How does a small helical protein hold on to a site that mixes charged side chains, greasy patches and exposed backbone? Burying nonpolar surface helps, but every polar group pulled out of water needs a new partner. The target here is a putative acetyltransferase from Xanthomonadaceae, and the binder is a 63-residue minibinder.

Target sequence: MQIMELRLPTPDEEPEFRRMLAAIPADNPAFLHFHRPGMTMAEYLDVLQKQAAGSDPAPGREVPSTFLFAFVDGRIVGRVSIRHSLDYPLGSLMGHIGYAVLPEFRGRGHATELLRLAILHARQHLGIARVLVTCDPDNHASIRVIEKNGGVFVDEVDNHANGVRKRRYLIDAPAYD

Starting binder: SLIERARGLLEDILMMDIENSGRVRYTPAALRAILRFMKEMFPGLSEEEIRRLIREVMGQDVD

Predicted structure:
């Protein structure tokens, strides 16, 4: 059984970070939030840490967010963004937690585990015991991932930003054992 | 700046559609909805400026 960790890379993991960058599909430019071409990993991690602290708000989003990488057996398989509150223009549509798994690591249960760990992180480190998580209504894989994590269906709403709909779930973090 | 805030909101829209969903191609109707939304959020920007930002962020033109 392989253990997943949600964290930032360490300096000696820069070769794996570069490998991950090369694996990002060309048609998925939003995989790495806040990343700009030409940034070193150290510059990028500094940006991520400032966003989590709320000391340098992102243009167009004024809520702190935590951005972490999913490591399995020394490889980055995916990432997660945890917004610390929903008080931003798209908050009710994006929810607290957004995740993505790199194509070569899909179909292995990583999304389910990634969401589980993100829910625990939100409770333990951010004090958020109930999270809003959303997906498109036709994304059956994401529906399964959310429901496996105890997601309770709330509603479907119009996504006024792009004219499609969002399916919304609430998830209570499990109690400590 | 107003331009950077508008770019940031467009990047959030794209991120929302990628996260948990994997959708990266917009229909013409969806692009028109995005343009309308951005005009409401940024009345200080011209429609032409917003269309340029949509092209830059999403790789698609609004018809």
């Amino acid at each position: 059984m392989q253990i997943m960790e949600l964290r930032l890379p360490t300096p000696d993991e820069e070769p794996e970070f570069r490998r991950m960058l090369a694996a990002i599909p060309a048609d998925n430019p939003a995989f790495l939030h806040f990343h700009r071409p030409g940034m070193t990993m150290a510059e990028y991690l500094d940006v991520l840490q400032k966003q989590a602290a709320g000391s340098d708000p992102a243009p167009g989003r004024e809520v702190p967010s935590t951005f972490l990488f999913a490591f399995v057996d020394g490889r980055i398989v995916g990432r997660v963004s945890i917004r610390h509150s929903l008080d931003y223009p798209l908050g009710s549509l994006m929810g607290h937690i957004g995740y993505a798994v790199l194509p070569e690591f899909r179909g292995r249960g990583h999304a389910t585990e990634l969401l589980r760990l993100a829910i625990l992180h939100a409770r333990q480190h951010l004090g958020i015991a109930r999270v809003l998580v959303t997906c498109d209504p036709d994304n059956h894989a994401s529906i399964r991932v959310i429901e496996k994590n105890g997601g309770v269906f709330v509603d479907e709403v119009d996504n006024h930003a792009n004219g499609v709909r969002k399916r919304r779930y609430l998830i209570d973090a499990p109690a400590y054992d | 700046s107003l331009i950077e805030r508008a770019r940031g909101l467009l990047e959030d829209i794209l991120m929302m559609d990628i996260e948990n969903s994997g959708r990266v191609r917009y229909t013409p109707a969806a692009l028109r909805a995005i343009l309308r939304f951005m005009k409401e959020m940024f009345p200080g920007l011209s429609e032409e400026e917003i269309r340029r930002l949509i092209r830059e962020v999403m790789g698609q033109d609004v018809d």

Every structure and every shift in binding described here is a computational prediction, untested by experiment. All mutations are in the binder, and each mutant is built from and compared with the incumbent, the best design so far. At the outset, the binder's first helix makes most of the contacts, with help from the second.

## Mutant 1

What happens when the first helix takes E4D, E11D, M16N and S21V?

Result: The predicted effect is strongly negative. No reliable binding position emerges, so only the old contacts are known. Binder Glu11 pairs with target Arg36, while binder Met16 nestles against target Leu93 and Met94. Shortening that acid or making that greasy contact polar could each be costly.

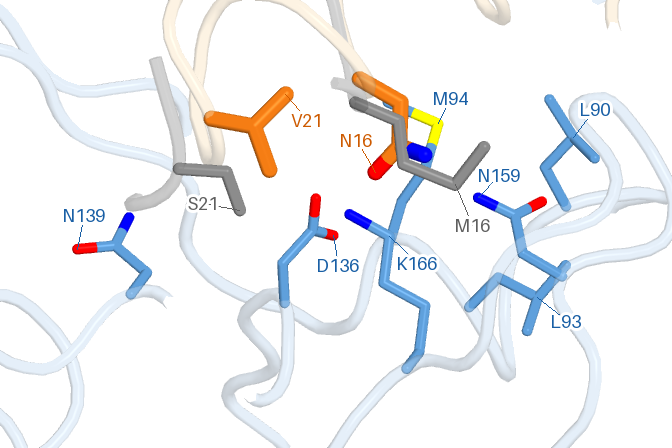
M16N and S21V near target Leu93, Met94 and Asp136, with old side chains gray, new ones orange and target residues blue. Throughout, dashed lines are the polar contacts of just the one model drawn; some don't hold up in repeat predictions, and the text doesn't count them.

## Mutant 2

How do L9M, M15E, D17E and E19N fare together, all in the first helix?

Result: This is expected to be a much weaker binder. Binder Glu19 forms salt bridges with target Arg79 and Arg83, which neutral Asn19 cannot keep. The new Glu15 takes over both arginines, but the binder's Asn20 loses its hydrogen bonds to the backbone of target Tyr99 and Thr134. Moving the charge may unseat the end of the helix.

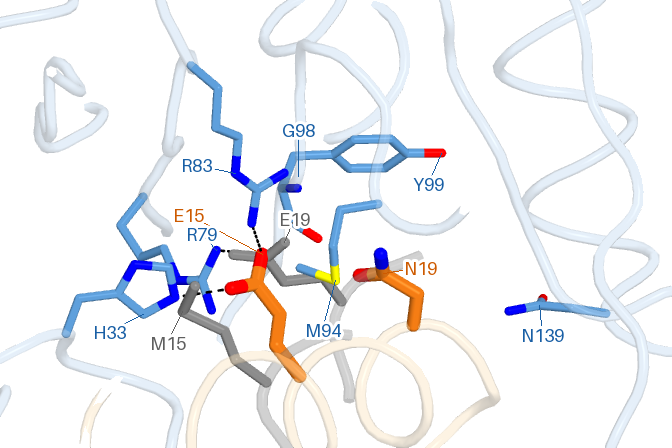
M15E and E19N with target His33, Arg79, Arg83 and Tyr99.

## Mutant 3

What about L9M, L14K and M15I in the first helix, with A30Q in the second?

Result: The set is predicted to be neutral, and the incumbent stays. Binder Ile15 meets target His33 and Met94 as methionine does, and Lys14 keeps leucine's contact with target Ala30 while adding Pro29. The binder's Met9 shifts from target Leu90 to Pro89, and its Gln30 only grazes the surface. Similar nonpolar contacts seem to substitute for one another.

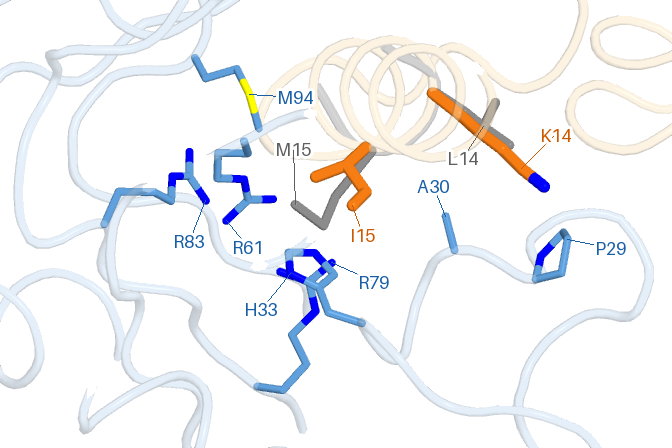
M15I and L14K with target Pro29, Ala30, His33 and Met94.

## Mutant 4

How does the first helix respond to R5K and E19M?

Result: The mutant comes out far behind in the prediction, with no dependable placement on the target. Binder Arg5 pairs with target Glu62, and lysine keeps the necessary charge. Methionine at 19 offers no charge to target Arg79 and Arg83, making it the likelier cause.

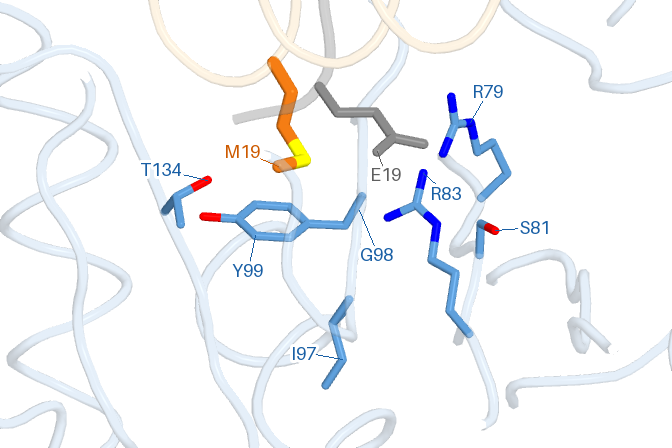
E19M with target Arg79, Arg83 and Gly98.

## Mutant 5

What follows from N20Y, near the end of the first helix, and I34Q in the second?

Result: The pair is expected to reduce affinity sharply, and the bound arrangement becomes uncertain. Binder Asn20 hydrogen-bonds to the backbone of target Tyr99 and Thr134, in a space that may not suit bulky tyrosine. Glutamine also puts a polar group where binder Ile34 rests against target Asn162.

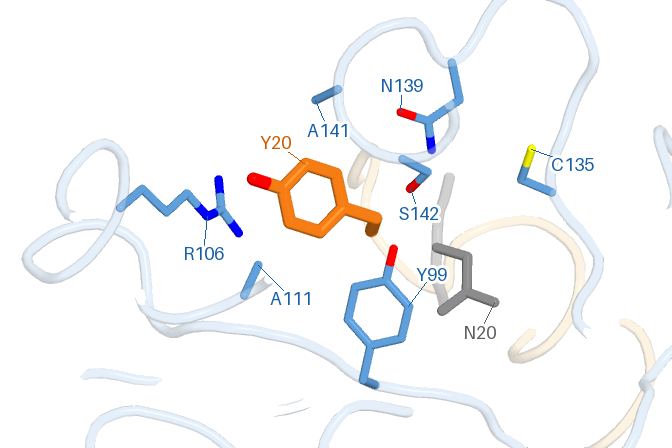
N20Y with target Tyr99, Asn139 and Ser142.

## Mutant 6

Does E19L, with R23H in the loop after the first helix, help or hurt?

Result: The change is predicted to be highly deleterious, leaving no trustworthy model of the complex. Binder Arg23 has no steady partner to lose in the incumbent. Suspicion therefore falls on Leu19, which cannot balance the charges of target Arg79 and Arg83.

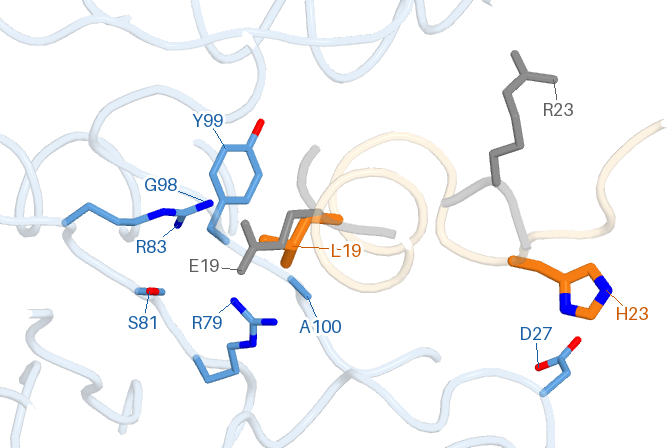
E19L and R23H, laid onto the incumbent's pose, with target Asp27, Arg79 and Arg83.

## Mutant 7

What do M15E and I18F do, one helical turn apart?

Result: The predicted effect is positive, and this mutant becomes the incumbent. Binder Glu15 keeps methionine's contacts with target His33 and Met94, adding a hydrogen bond to His33 and salt bridges to Arg61 and Arg83. Binder Phe18 touches target Ala30, whereas isoleucine also reaches Asn28. Unlike in mutant 2, Glu15 now supplements the binder's Glu19, which may explain the difference, though Phe18 could share the credit.

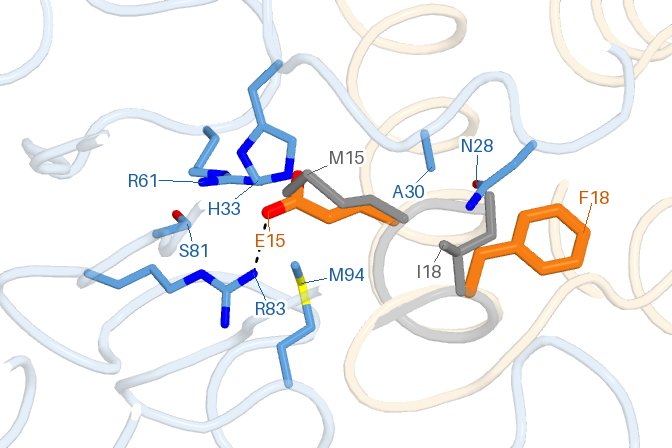
M15E and I18F with target Ala30, His33, Arg61 and Arg83.

## Mutant 8

Where do L9W, F18Y and E19D in the first helix, plus F37V in the second, leave the design?

Result: The mutant comes out level in the prediction and is not kept. The shorter Asp19 still pairs with target Arg79 but loses Arg83 and His33. Binder Tyr18 hydrogen-bonds to target Asn28 and adds contact with Phe31 and Ala100, perhaps compensating. The binder's Trp9 and Val37 keep their predecessors' partners. Retaining an acid at 19 may be what makes this set tolerable.

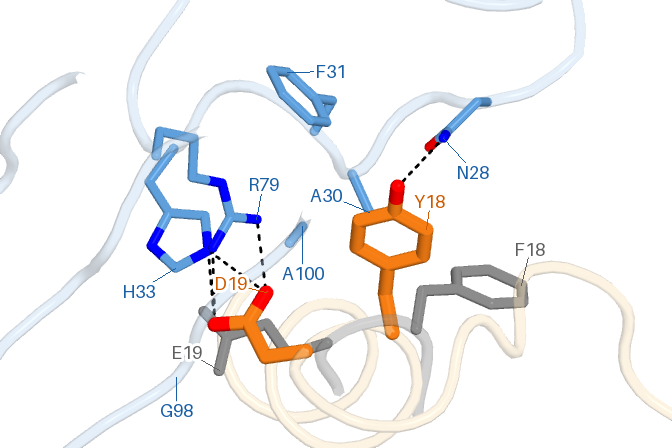
E19D and F18Y with target Asn28, Phe31, Arg79 and Ala100.

## Mutant 9

How do I13L and S21N, both in the first helix, compare with the incumbent?

Result: This is expected to be a weaker binder. Binder Leu13 keeps isoleucine's contacts with target Leu90 and Ala161, and Asn21 gains a hydrogen bond to target Asp136, where serine only skims the surface. Elsewhere, contacts with target Arg61, Asn159 and His160 slip away. The local changes do not clearly explain the loss.

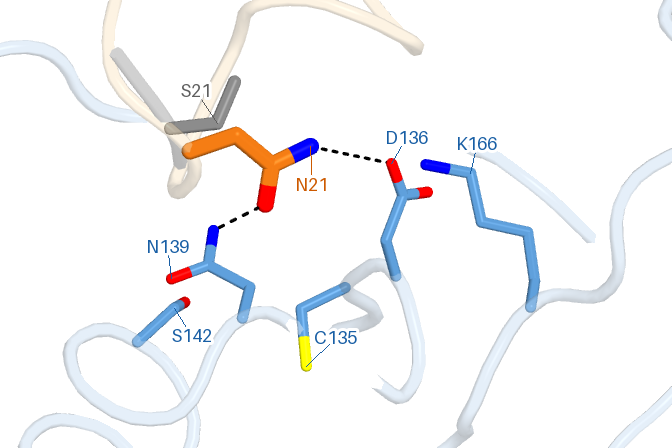
S21N with target Asp136, Asn139 and Ser142.

## Mutant 10

What comes of I13F, E19H and N20V in the first helix, with G22P just beyond it?

Result: The predicted effect is negative and large, and no credible docking remains. Histidine removes the acid facing target Arg79 and Arg83, while valine lacks the side-chain hydrogen bonding of binder Asn20. Proline also restricts a flexible loop position, so several causes are plausible.

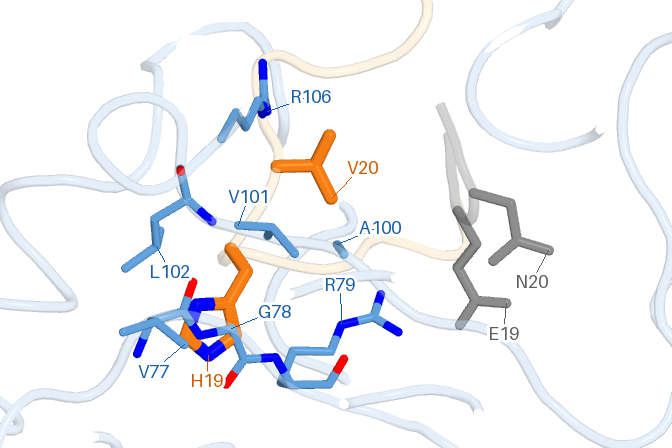
E19H and N20V, laid onto the incumbent's pose, with target Arg79, Ala100 and Val101.

## Mutant 11

What if the first helix carries L14K, E15G, F18M and N20Q?

Result: Affinity is expected to fall steeply, with the binder's position unresolved. Glycine removes binder Glu15's salt bridges to target Arg61 and Arg83 and tends to weaken a helix. Glutamine extends the amide at 20, possibly misaligning it with the target backbone. L14K, tolerated in mutant 3, is a less likely cause.

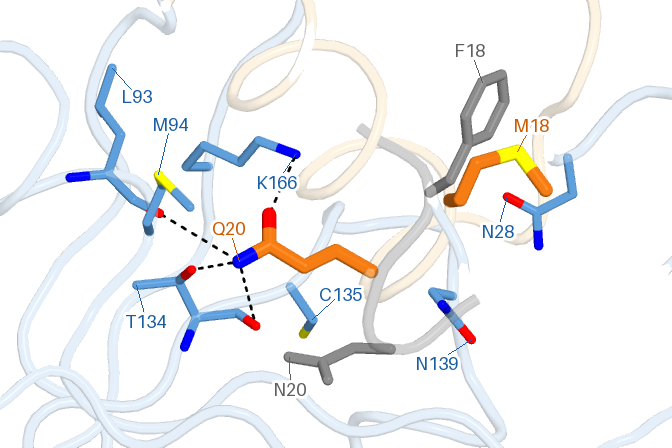
N20Q and F18M with target Asn28, Met94 and Thr134.

## Mutant 12

How does the binder take R5Y, D12W and N20F in the first helix, with I34L in the second?

Result: It comes out well behind in the prediction, by a large margin. Binder Tyr5 and Trp12 replace salt bridges to target Glu62 and Arg61 with hydrogen bonds and broader packing, and Leu34 bonds to the backbone of target Ala161. Binder Phe20 touches target Tyr99 but loses all of asparagine's hydrogen bonds. The added surface apparently cannot repay the lost polar pairings.

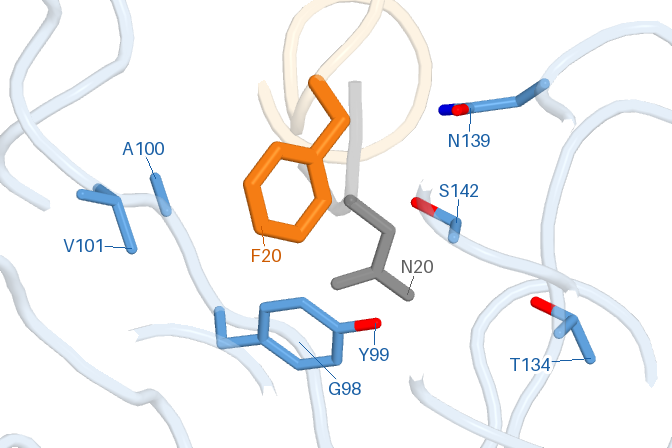
N20F with target Tyr99, Thr134 and Asn139.

## Mutant 13

What is the effect of D12E and E19A, both in the first helix?

Result: The pair is predicted to be strongly deleterious. Binder Glu12 preserves the salt bridge to target Arg61, exchanging contact with Met94 for Tyr88. Binder Ala19 retains only target Gly98, losing His33, Arg79 and Arg83. With the complex still modelled, this is more direct support for needing an acid at 19.

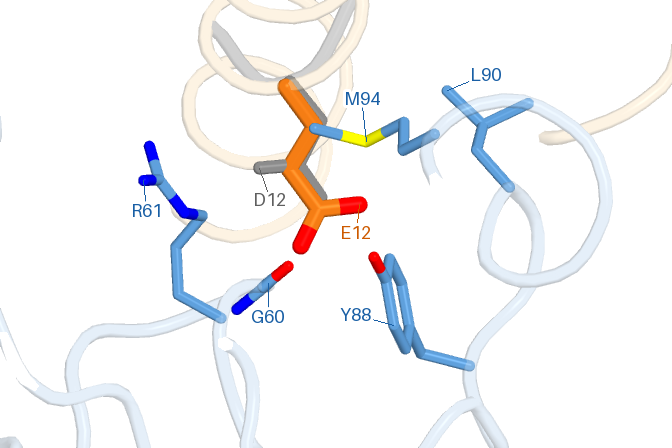
D12E with target Arg61, Tyr88 and Met94.

## Mutant 14

What happens with R23N in the loop and M41S in the second helix?

Result: The mutations are expected to reduce affinity. Neither original residue has a steady target contact in the incumbent, and afterward binder Asn23 merely brushes target Asn28. The contacts do not explain the outcome, although serine could make the helix less stable.

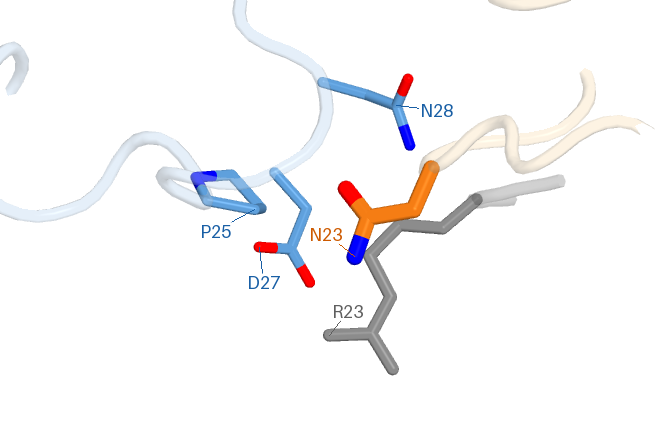
R23N with target Pro25, Asp27 and Asn28.

## Mutant 15

How do E19Q and F37L, one in each of these helices, turn out?

Result: This is expected to be a far weaker binder, and it finds no convincing seat on the target. Glutamine has nearly glutamate's shape but lacks its charge, suggesting that target Arg79 and Arg83 need more than hydrogen bonds. Leucine shrinks the side chain against target His160 and Ala161, but the still smaller valine is tolerated in mutant 8.

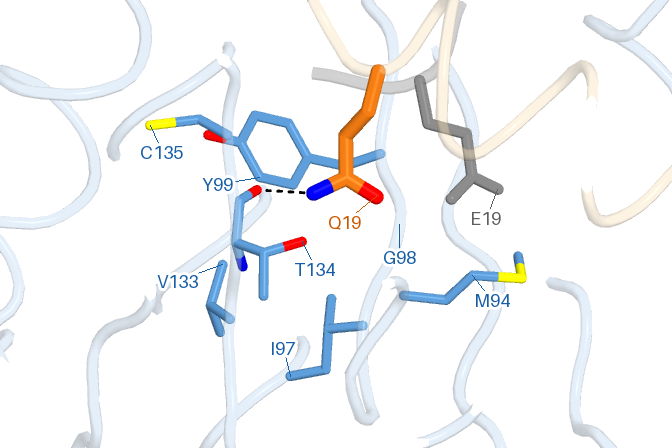
E19Q with target Gly98, Tyr99 and Thr134.

## Mutant 16

What do D12Q and N20H in the first helix bring, together with A33V and I34L in the second?

Result: The mutant comes out ahead in the prediction and becomes the incumbent. Binder His20 leaves asparagine's partner, target Tyr99, and settles against Met94, Thr134, Cys135 and Lys166. It hydrogen-bonds to the backbone of target Met94, Thr134 and Asp136, and to Lys166. A compact ring with polar nitrogens may fit here as the other replacements at 20 cannot.

Binder Gln12 gives up the salt bridge to target Arg61, but the binder's Glu11 gains one, and its Asp17 now pairs with target Lys166. Binder Val33 keeps contact with target Asn162, while Leu34 trades that contact for a backbone hydrogen bond to target Ala161. No single mutation can be credited.

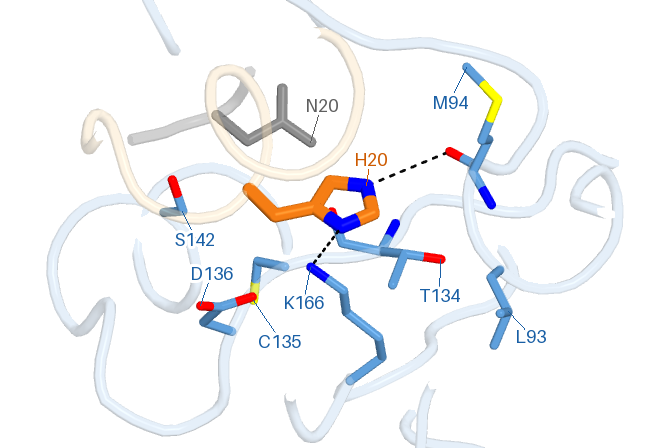
N20H with target Met94, Thr134, Cys135, Asp136 and Lys166.

## Mutant 17

How do R5Y and E15N in the first helix affect the design?

Result: The pair is predicted to be neutral, so the incumbent stands. Binder Tyr5 exchanges the salt bridge to target Glu62 for contact with Pro59. Binder Asn15 stays against target His33 but loses the bridge to Arg61. Both ion pairs seem dispensable here, perhaps because the binder's Glu11 also serves target Arg61.

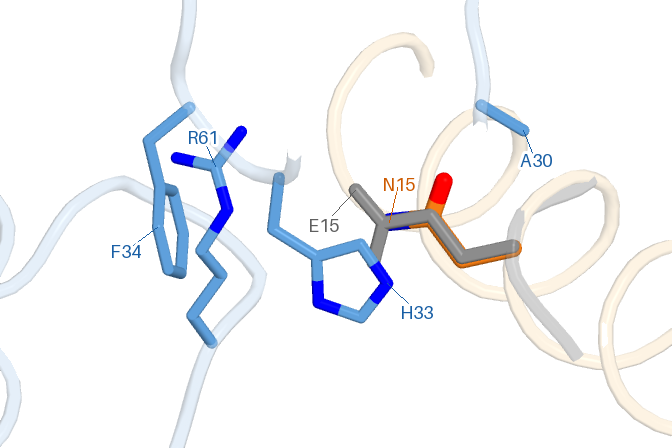
E15N with target His33 and Arg61.

## Mutant 18

What about E11G, F18W and E19T in the first helix, with R23V in the loop?

Result: The predicted effect is severely negative, and the complex cannot be modelled with confidence. The mutations remove binder Glu11's bridges to target Arg36 and Arg61, Glu19's to target Arg79 and Arg83, and those that Arg23 now makes to target Asp136 and Asp138. Tryptophan may also crowd the space binder Phe18 fills beside target Phe31 and Ala100.

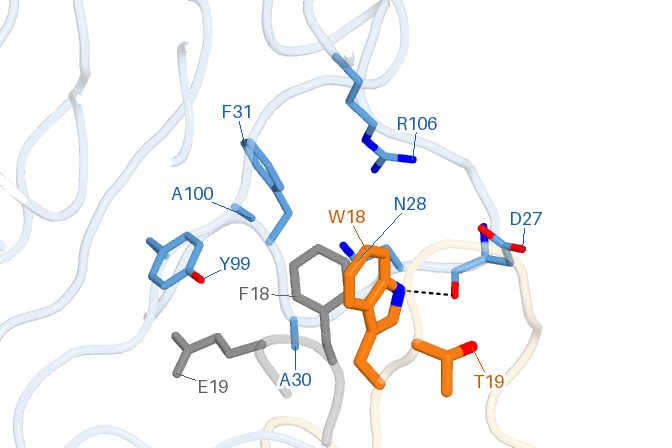
F18W and E19T with target Asn28, Ala30, Phe31 and Ala100.

## What this target wants

The best design is mutant 16, which carries D12Q, M15E, I18F, N20H, A33V and I34L. It has a confidently modelled interface and is expected to be a much stronger binder than the start.

Final binder: SLIERARGLLEQILEMDFEHSGRVRYTPAALRVLLRFMKEMFPGLSEEEIRRLIREVMGQDVD

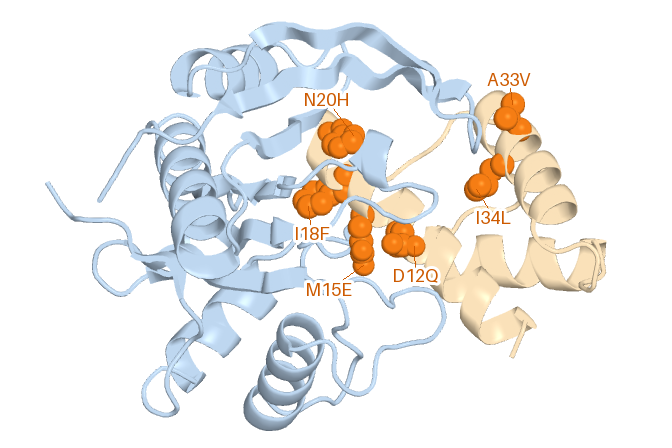
The whole final complex, with the target pale blue, the binder pale orange and side chains that differ from the start as orange spheres.

Above all, the predictions favor an acid at binder position 19, facing target Arg79 and Arg83. Glutamate reaches both, aspartate is tolerated in one combination, and every mutant without an acid there falls far behind. At binder position 20 they favor histidine or asparagine, which can hydrogen-bond to the target backbone around Thr134.

Around this pair, the favored design places an aromatic ring at 18 against target Ala30, Phe31 and Ala100. Binder Leu9, Ile13, Met16 and Phe37 cover the patch around target Leu90, Leu93, Met94 and Ala161, while the binder's Glu11, Asp17 and Arg23 meet opposite charges. Binder positions 5, 9, 14, 15 and 37 accept some variety.

Because mutations arrive in groups, the warnings remain inferences. The predictions argue against removing the charge at 19, putting tyrosine, phenylalanine, valine or glutamine at 20, and introducing glycine into the first helix.